Tuning a minibinder against a bacterial Nudix hydrolase domain

The starting design is a 66-residue helical minibinder that rests mainly on its third and fourth helices. These cover a nonpolar patch around the target's Val127 and Leu139, bordered by the target's charged Arg15, Arg132, Glu136 and Glu137.

Target, a bacterial Nudix hydrolase domain-containing protein: MQPNRIRPLAIGVFRHDSRILVFEGCDPVTQQTFYRPPGGGIEFGEYGHQALAREIREEIGAEIDGVCYLGTLENIFTLNGRPGHEIVRVYAASFVAQAFYERPEFDGREDDGSRFRCLWQPLAAFVTGQARLVPEELLALLGQGAGHVA

Starting binder: EELTADARELLRILEDFEAGRIDAAEARRRLVEFAGGRSETVLVRLFRARRVRRAYYRVMRALRRQ

Structure prediction before any mutation:
């Protein structure tokens, strides 16, 4: 059994209207549904923005633009009865191709060949608690770092 | 820290739940009504306030247990 380790991740916050792009996960132990932005692990020798671009290309088949660093979160959790610990670099980003903004859902792929569904989820659903956004402090980060004039 | 009127309204809902003045069903109902009347920009800005962030995550964890 390999020892637990801290994973460096890069995730992208893509906005469209009052929605952000997330994928749906479910913890089979707790039966809780959660939503998280797309992205993945930062490899040795990569900057976080490079990892984000690579992961989005691999997972979604998309090119991105307008990448802007928003902040870093610690994510310490249990999933499927196993501990997880991530250092998460968070970026705002845009899709180059307009088609991704015109579809309410589309498929992505993990490195292990499994598929997942990306969807545009309204931010209000996270504010009301109707849907759970992870990492937990992401909503707060968006409030602190996103602010230009309303 | 100085709170906007919207932030104070959200805090009132959250604190009413924590104090037991409203139950989980009523808290959820009020949160949906609160969010439905406001833009994304307003909603995101609420989380600039530490009091809002602290109360929000306490209440969300508690509501998940209901």
């Amino acid at each position: 059994m390999q020892p637990n380790r801290i994973r460096p991740l890069a995730i992208g916050v893509f906005r469209h209207d009052s929605r952000i792009l997330v994928f749906e996960g479910c913890d089979p132990v707790t039966q809780q549904t959660f939503y998280r932005p797309p992205g993945g692990g930062i490899e040795f020798g990569e900057y976080g923005h490079q990892a984000l671009a690579r992961e989005i290309r691999e997972e979604i088949g998309a090119e991105i633009d307008g990448v802007c660093y928003l902040g870093t979160l610690e994510n310490i959790f249990t999933l499927n009865g196993r501990p997880g610990h991530e250092i998460v670099r968070v970026y705002a980003a845009s899709f180059v191709a307009q088609a991704f903004y015109e579809r309410p859902e589309f498929d992505g792929r993990e490195d292990d060949g499994s598929r997942f569904r990306c969807l545009w989820q309204p931010l209000a659903a996270f504010v009301t608690g109707q849907a759970r956004l992870v990492p937990e402090e992401l909503l707060a980060l968006l409030g602190q770092g996103a602010g230009h004039v309303a | 820290e100085e709170l906007t009127a919207d932030a104070r309204e959200l805090l009132r809902i959250l604190e009413d739940f924590e104090a037991g003045r409203i139950d989980a069903a009523e808290a959820r109902r009020r949160l949906v009504e609160f969010a439905g009347g406001r833009s994304e920009t307003v909603l995101v800005r609420l989380f600039r306030a530490r009091r809002v962030r602290r109360a929000y995550y306490r209440v969300m964890r508690a509501l998940r247990r209901q």

All structures and binding changes here are computed by a model, not measured. Mutated residues belong to the binder, and their contact partners to the target.

1. L31A and V44I alter a leucine resting on Thr128 and a valine resting on Leu142. How does this design fare against the start? Prediction: about equally, so the start remains the running best. Ala31 still touches Thr128 and Ile44 adds Leu139 and Gly143, while the binder's Tyr57 loses a hydrogen bond. Small effects may cancel.

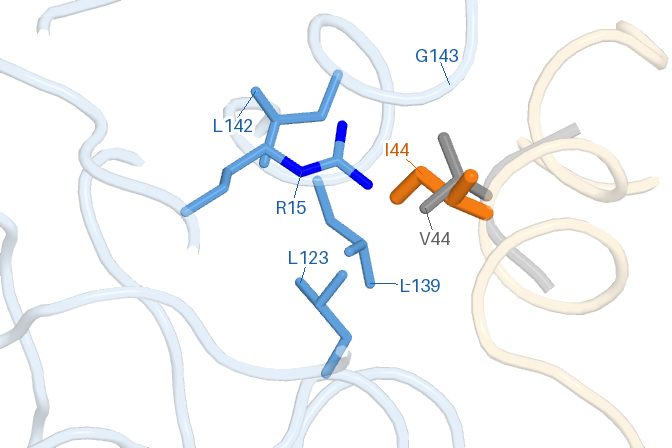
V44I near Leu139, Leu142 and Gly143, with the old side chain gray, the new one orange and target residues blue. Each close-up shows one of several predicted models, with close polar atoms joined by dashes; only those that persist from model to model count as bonds in the text.

2. Consider V44L, again replacing the valine against Leu142. Does it raise, lower or preserve binding? Prediction: it raises it, becoming the running best. Leu44 reaches Gly143, and the binder's Tyr56 gains a hydrogen bond to Val127's backbone. Leucine's reach and preference for helices may both help.

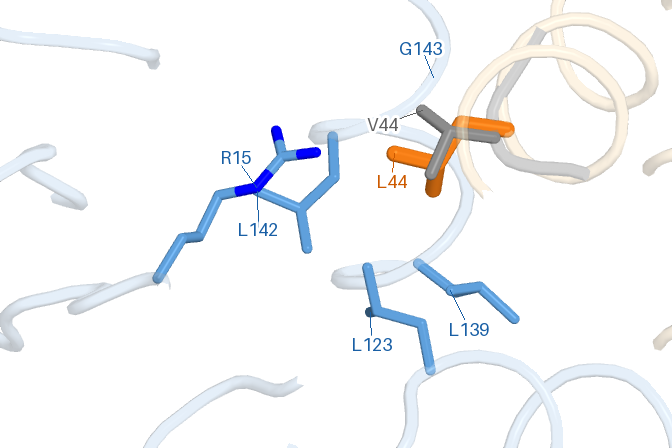
V44L near Leu139, Leu142 and Gly143.

3. E40D shortens a glutamate that pairs with Arg15 and hydrogen-bonds to Ser18; R64W replaces an arginine against Arg132. Is affinity gained or lost? Prediction: gained, and both mutations carry forward. Asp40 keeps the salt bridge. Trp64 lies against Arg132 and hydrogen-bonds to Gln32 and the Gly129 backbone. Relieving charge repulsion plausibly helps, though neither mutation is tested alone.

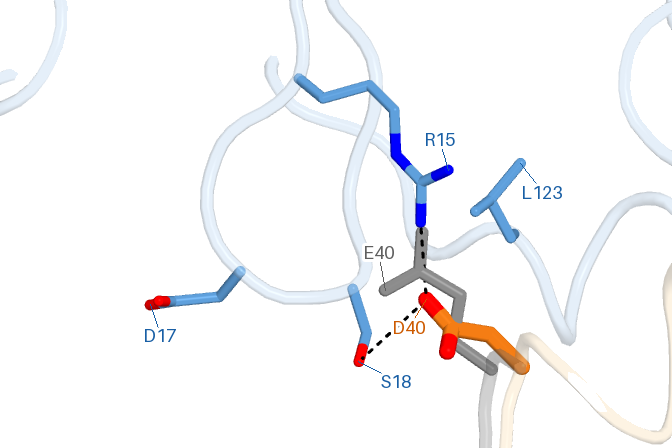
E40D near Arg15, Ser18 and Leu123.

4. Y57R replaces a tyrosine hydrogen-bonded to Glu136's backbone, and R65Q an arginine that only grazes Gln32. How does the pair compare with the running best? Prediction: it fares better, and both mutations stay. Arg57 forms a salt bridge with Glu137, while Gln65 remains peripheral. Complementing this acidic edge is the likelier explanation.

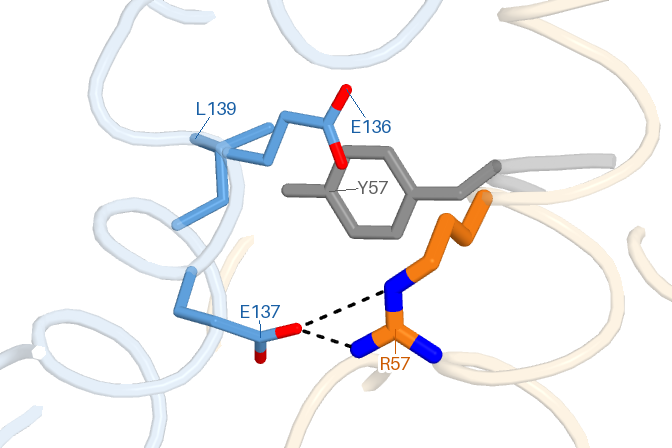
Y57R near Glu136 and Glu137.

5. Take L43N, at the leucine against Ala124 and Val127, with W64R, at the tryptophan on Arg132. Does binding rise, fall or hold? Prediction: it falls sharply. The model finds no reliable placement for this binder. A polar group on the nonpolar patch and renewed charge repulsion could each contribute.

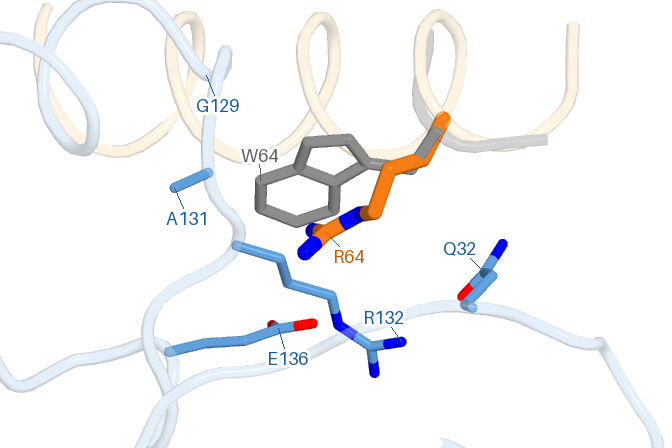
W64R laid onto the earlier design's pose, near Gln32, Gly129 and Arg132.

6. Y56N removes a ring that covers Val127 and Leu139 and hydrogen-bonds to Phe126's backbone; R57E reverses the charge paired with Glu137. Does the design gain or lose affinity? Prediction: it loses a great deal. Asn56 hardly reaches Val127, and Glu57 faces a like charge. Lost packing and repulsion probably combine.

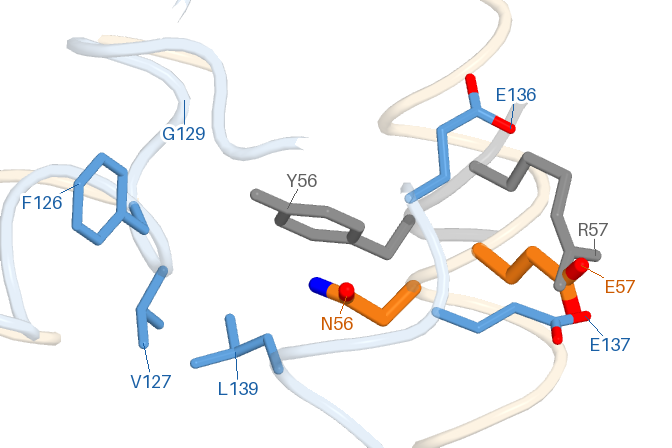
Y56N and R57E near Phe126, Val127, Glu137 and Leu139.

7. L43G strips the side chain from beside Ala124 and Val127, and R57Y replaces Glu137's partner. How does this design fare? Prediction: far worse. Tyr57 regains its hydrogen bond to Glu136's backbone, but Gly43 scarcely meets Val127, and the binder's Tyr56 loses that contact too. Glycine may leave a hollow and loosen the helix.

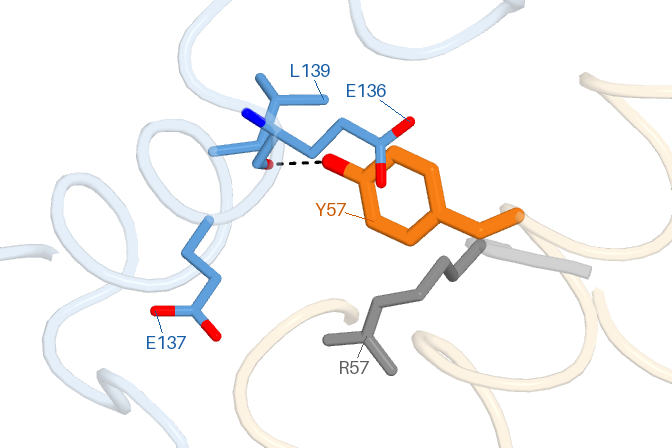
R57Y near Glu136 and Glu137.

8. Consider W64Y, at the ring that lies on Arg132 and hydrogen-bonds to Gly129's backbone. Is binding raised, lowered or preserved? Prediction: greatly lowered. Tyr64 still touches Arg132, but its hydrogen bond moves to Ala131's backbone, and the binder's Met60 leaves Thr128. The loop seems to suit tryptophan's particular shape.

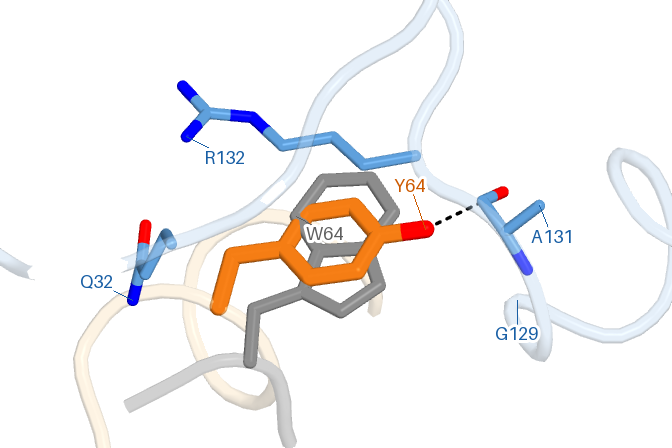
W64Y near Gly129, Ala131 and Arg132.

9. L43Y puts a ring where leucine meets Ala124 and Val127. Does affinity grow or shrink? Prediction: it shrinks drastically. No trustworthy bound arrangement emerges, so contacts cannot explain the result. Tyrosine may simply be too bulky.

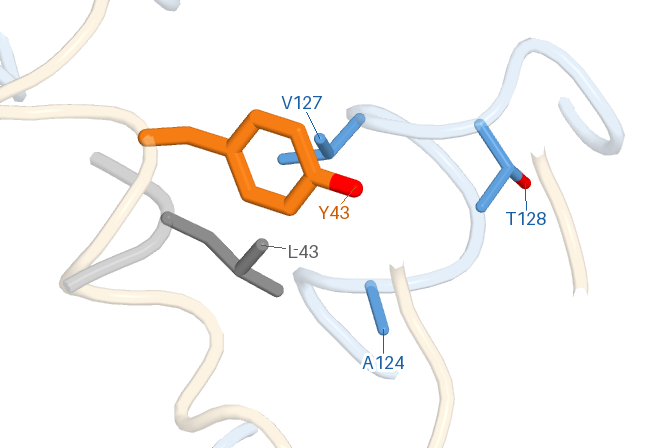
L43Y laid onto the earlier design's pose, near Ala124, Val127 and Thr128.

10. L43I reshapes the side chain against Ala124 and Val127, while Y56N removes the ring over Val127 and Leu139. How do they fare together? Prediction: much worse. Ile43 keeps both partners, but Asn56 loses the packing and the hydrogen bond to Phe126. That points toward the missing tyrosine, without clearing isoleucine.

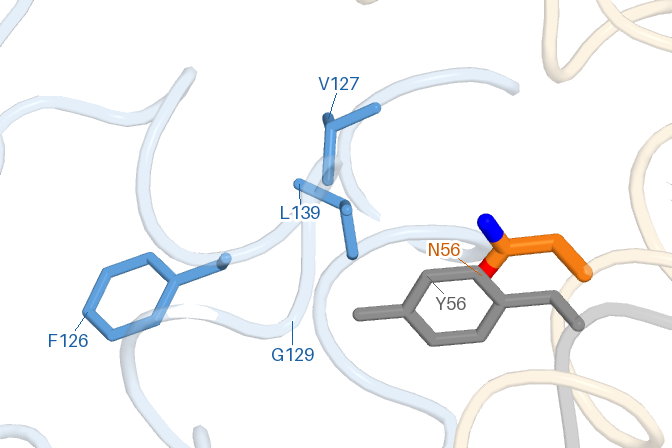
Y56N near Phe126, Val127 and Leu139.

11. R57V and R61A replace the arginines paired with Glu137 and Glu136, respectively. Do they raise, lower or preserve binding? Prediction: they lower it steeply. Both small side chains merely brush the glutamates, suggesting that this edge needs long, positive partners.

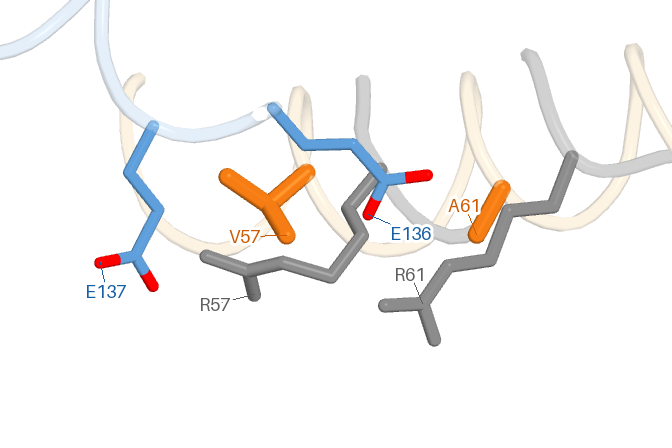
R57V and R61A near Glu136 and Glu137.

12. L44M changes a leucine that now sits against Leu123 and Leu142, and R61Q neutralizes Glu136's partner. Is affinity gained or lost? Prediction: lost. Met44 keeps both neighbours and adds Leu139, whereas Gln61 makes no lasting contact. The missing salt bridge is the likelier cause, though methionine may contribute.

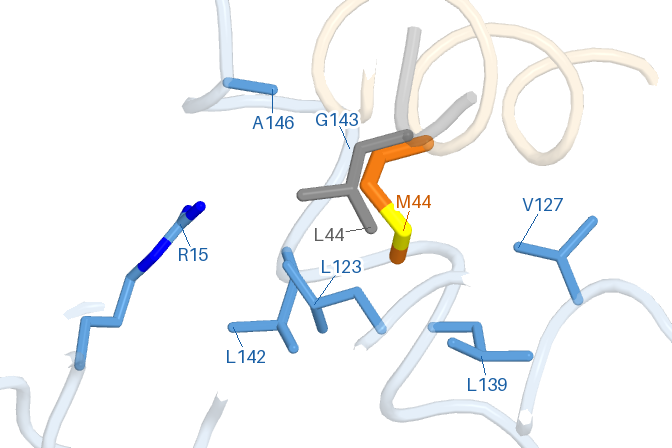
L44M near Leu123, Leu139 and Leu142.

13. L44T places a small polar residue at the leucine's site against Leu123 and Leu142. How does it compare with the running best? Prediction: it fares far worse. Thr44 touches the same residues, so contacts alone do not explain this. Its hydroxyl probably suits these oily neighbours poorly, and threonine is a weak helix former.

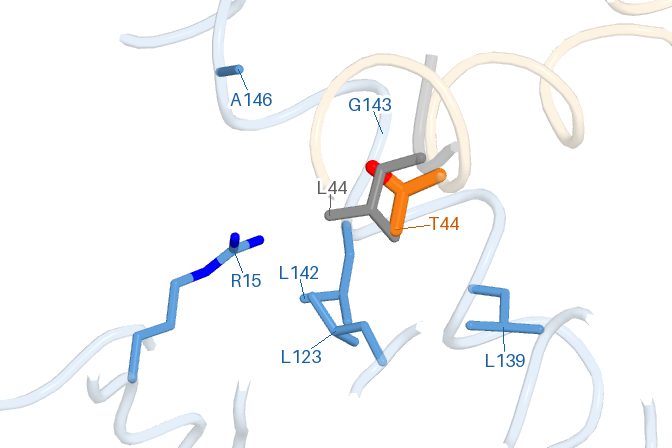
L44T near Leu123 and Leu142.

14. Consider L44K, at the same leucine beside Leu123 and Leu142. Does binding rise, fall or hold? Prediction: it falls a long way. Lysine's carbon chain retains both contacts, but its positive tip approaches Arg15, where repulsion is likely.

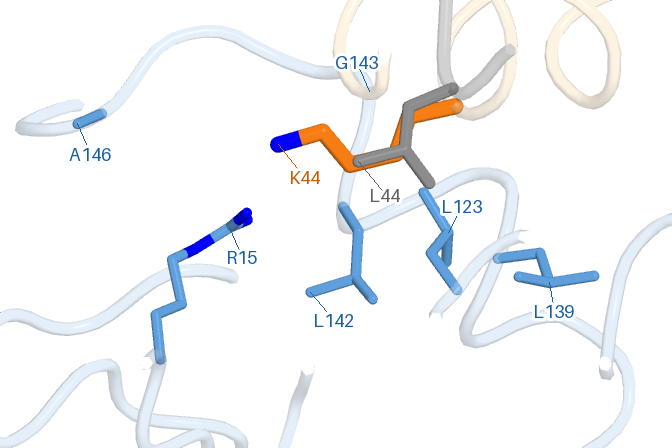
L44K near Arg15, Leu123 and Leu142.

15. D40Y replaces the aspartate that pairs with Arg15 and touches Ser18 and Leu123. Does the design gain or lose affinity? Prediction: neither to any clear degree, so Asp40 stays. Tyr40 lies against those same residues and adds Ile20. Broader packing appears to offset the lost salt bridge.

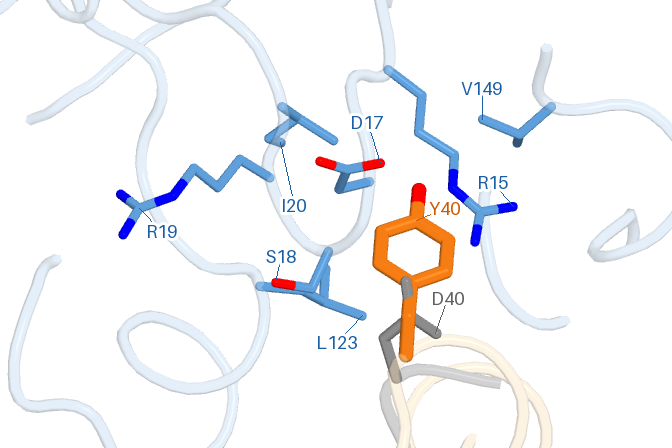
D40Y near Arg15, Ser18, Ile20 and Leu123.

16. L43V shortens the leucine against Ala124 and Val127. How does this design fare? Prediction: far worse. Val43 no longer reaches Ala124, while the binder's Phe47 loses Val127 and its Met60 loses Thr128. A small trim here seems to unsettle the surrounding packing.

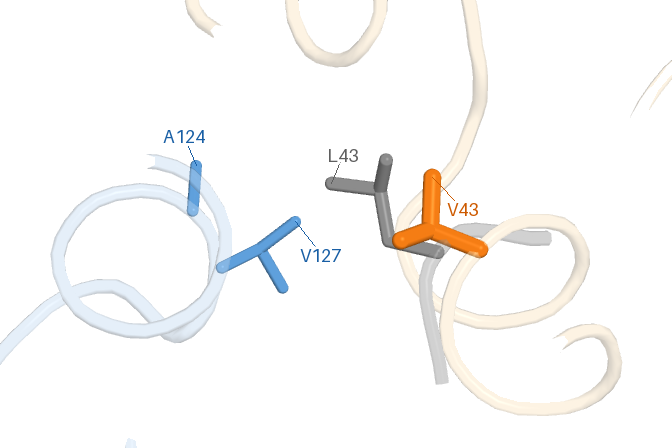
L43V near Ala124 and Val127.

17. F47L replaces the ring on Val127 and Leu139, and R57Y the arginine paired with Glu137. Is binding raised, lowered or preserved? Prediction: sharply lowered. Leu47 touches Leu139 and Ala140 but misses Val127. Tyr57 hydrogen-bonds to the backbones of Glu136 and Ala140, which apparently cannot make up for losing both ring and salt bridge.

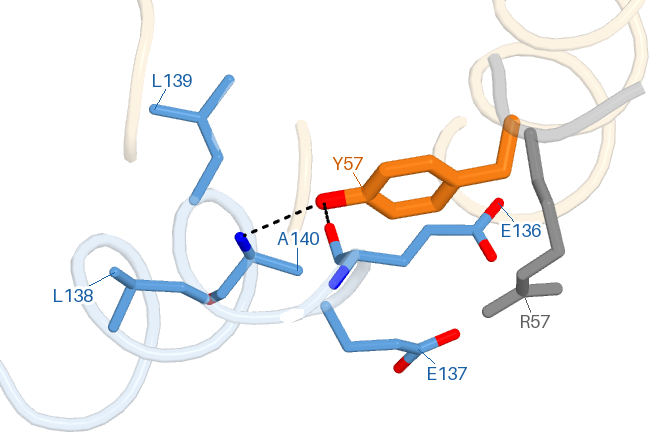
R57Y near Glu136, Glu137 and Ala140.

18. T41F enlarges a threonine that only skims Ala146, and F47M replaces the ring on Val127 and Leu139. Is affinity gained or lost? Prediction: much is lost. Phe41 stays marginal and Met47 keeps both partners, so the contacts offer little explanation. Flexible methionine may pack less snugly, but Phe41 could also be responsible.

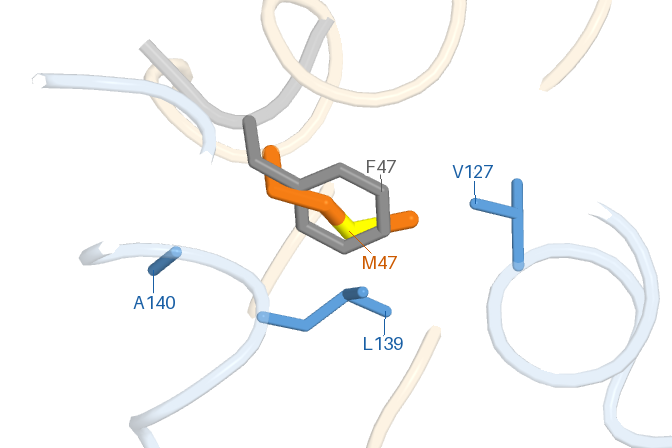
F47M near Val127, Leu139 and Ala140.

The overall best is design 4, carrying E40D, V44L, Y57R, R64W and R65Q. It is predicted to bind far better than the start, with a confidently modelled interface.

Final binder: EELTADARELLRILEDFEAGRIDAAEARRRLVEFAGGRSDTVLLRLFRARRVRRAYRRVMRALWQQ

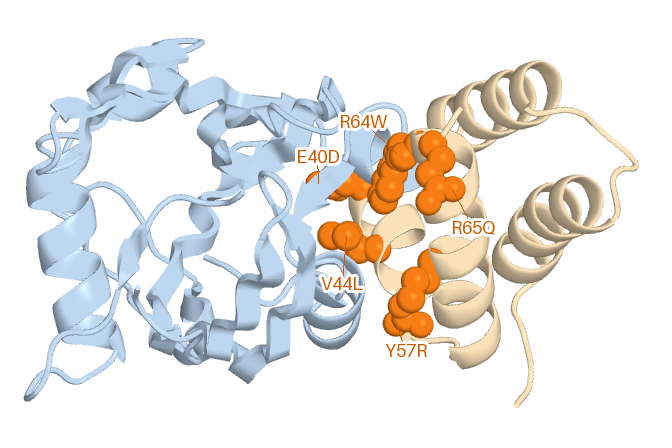
The final complex, with the target pale blue, the binder pale orange and side chains that differ from the start as orange spheres.

What does this target want? The predictions favor a closely fitted nonpolar centre, with the binder's Leu43 against the target's Ala124 and Val127, and its Leu44 against Leu123 and Leu142. They also favor keeping the binder's Phe47 and Tyr56 over the target's Val127 and Leu139, although those rings are only changed alongside other mutations.

At the edges, they favor binder arginines at 57 and 61 facing the target's Glu137 and Glu136, and tryptophan at 64 against its Arg132. Binder position 40 accepts either aspartate or tyrosine. They argue against shrinking or enlarging Leu43, putting polar or positive residues at 44, substituting tyrosine at 64, and bringing like charges together across the interface.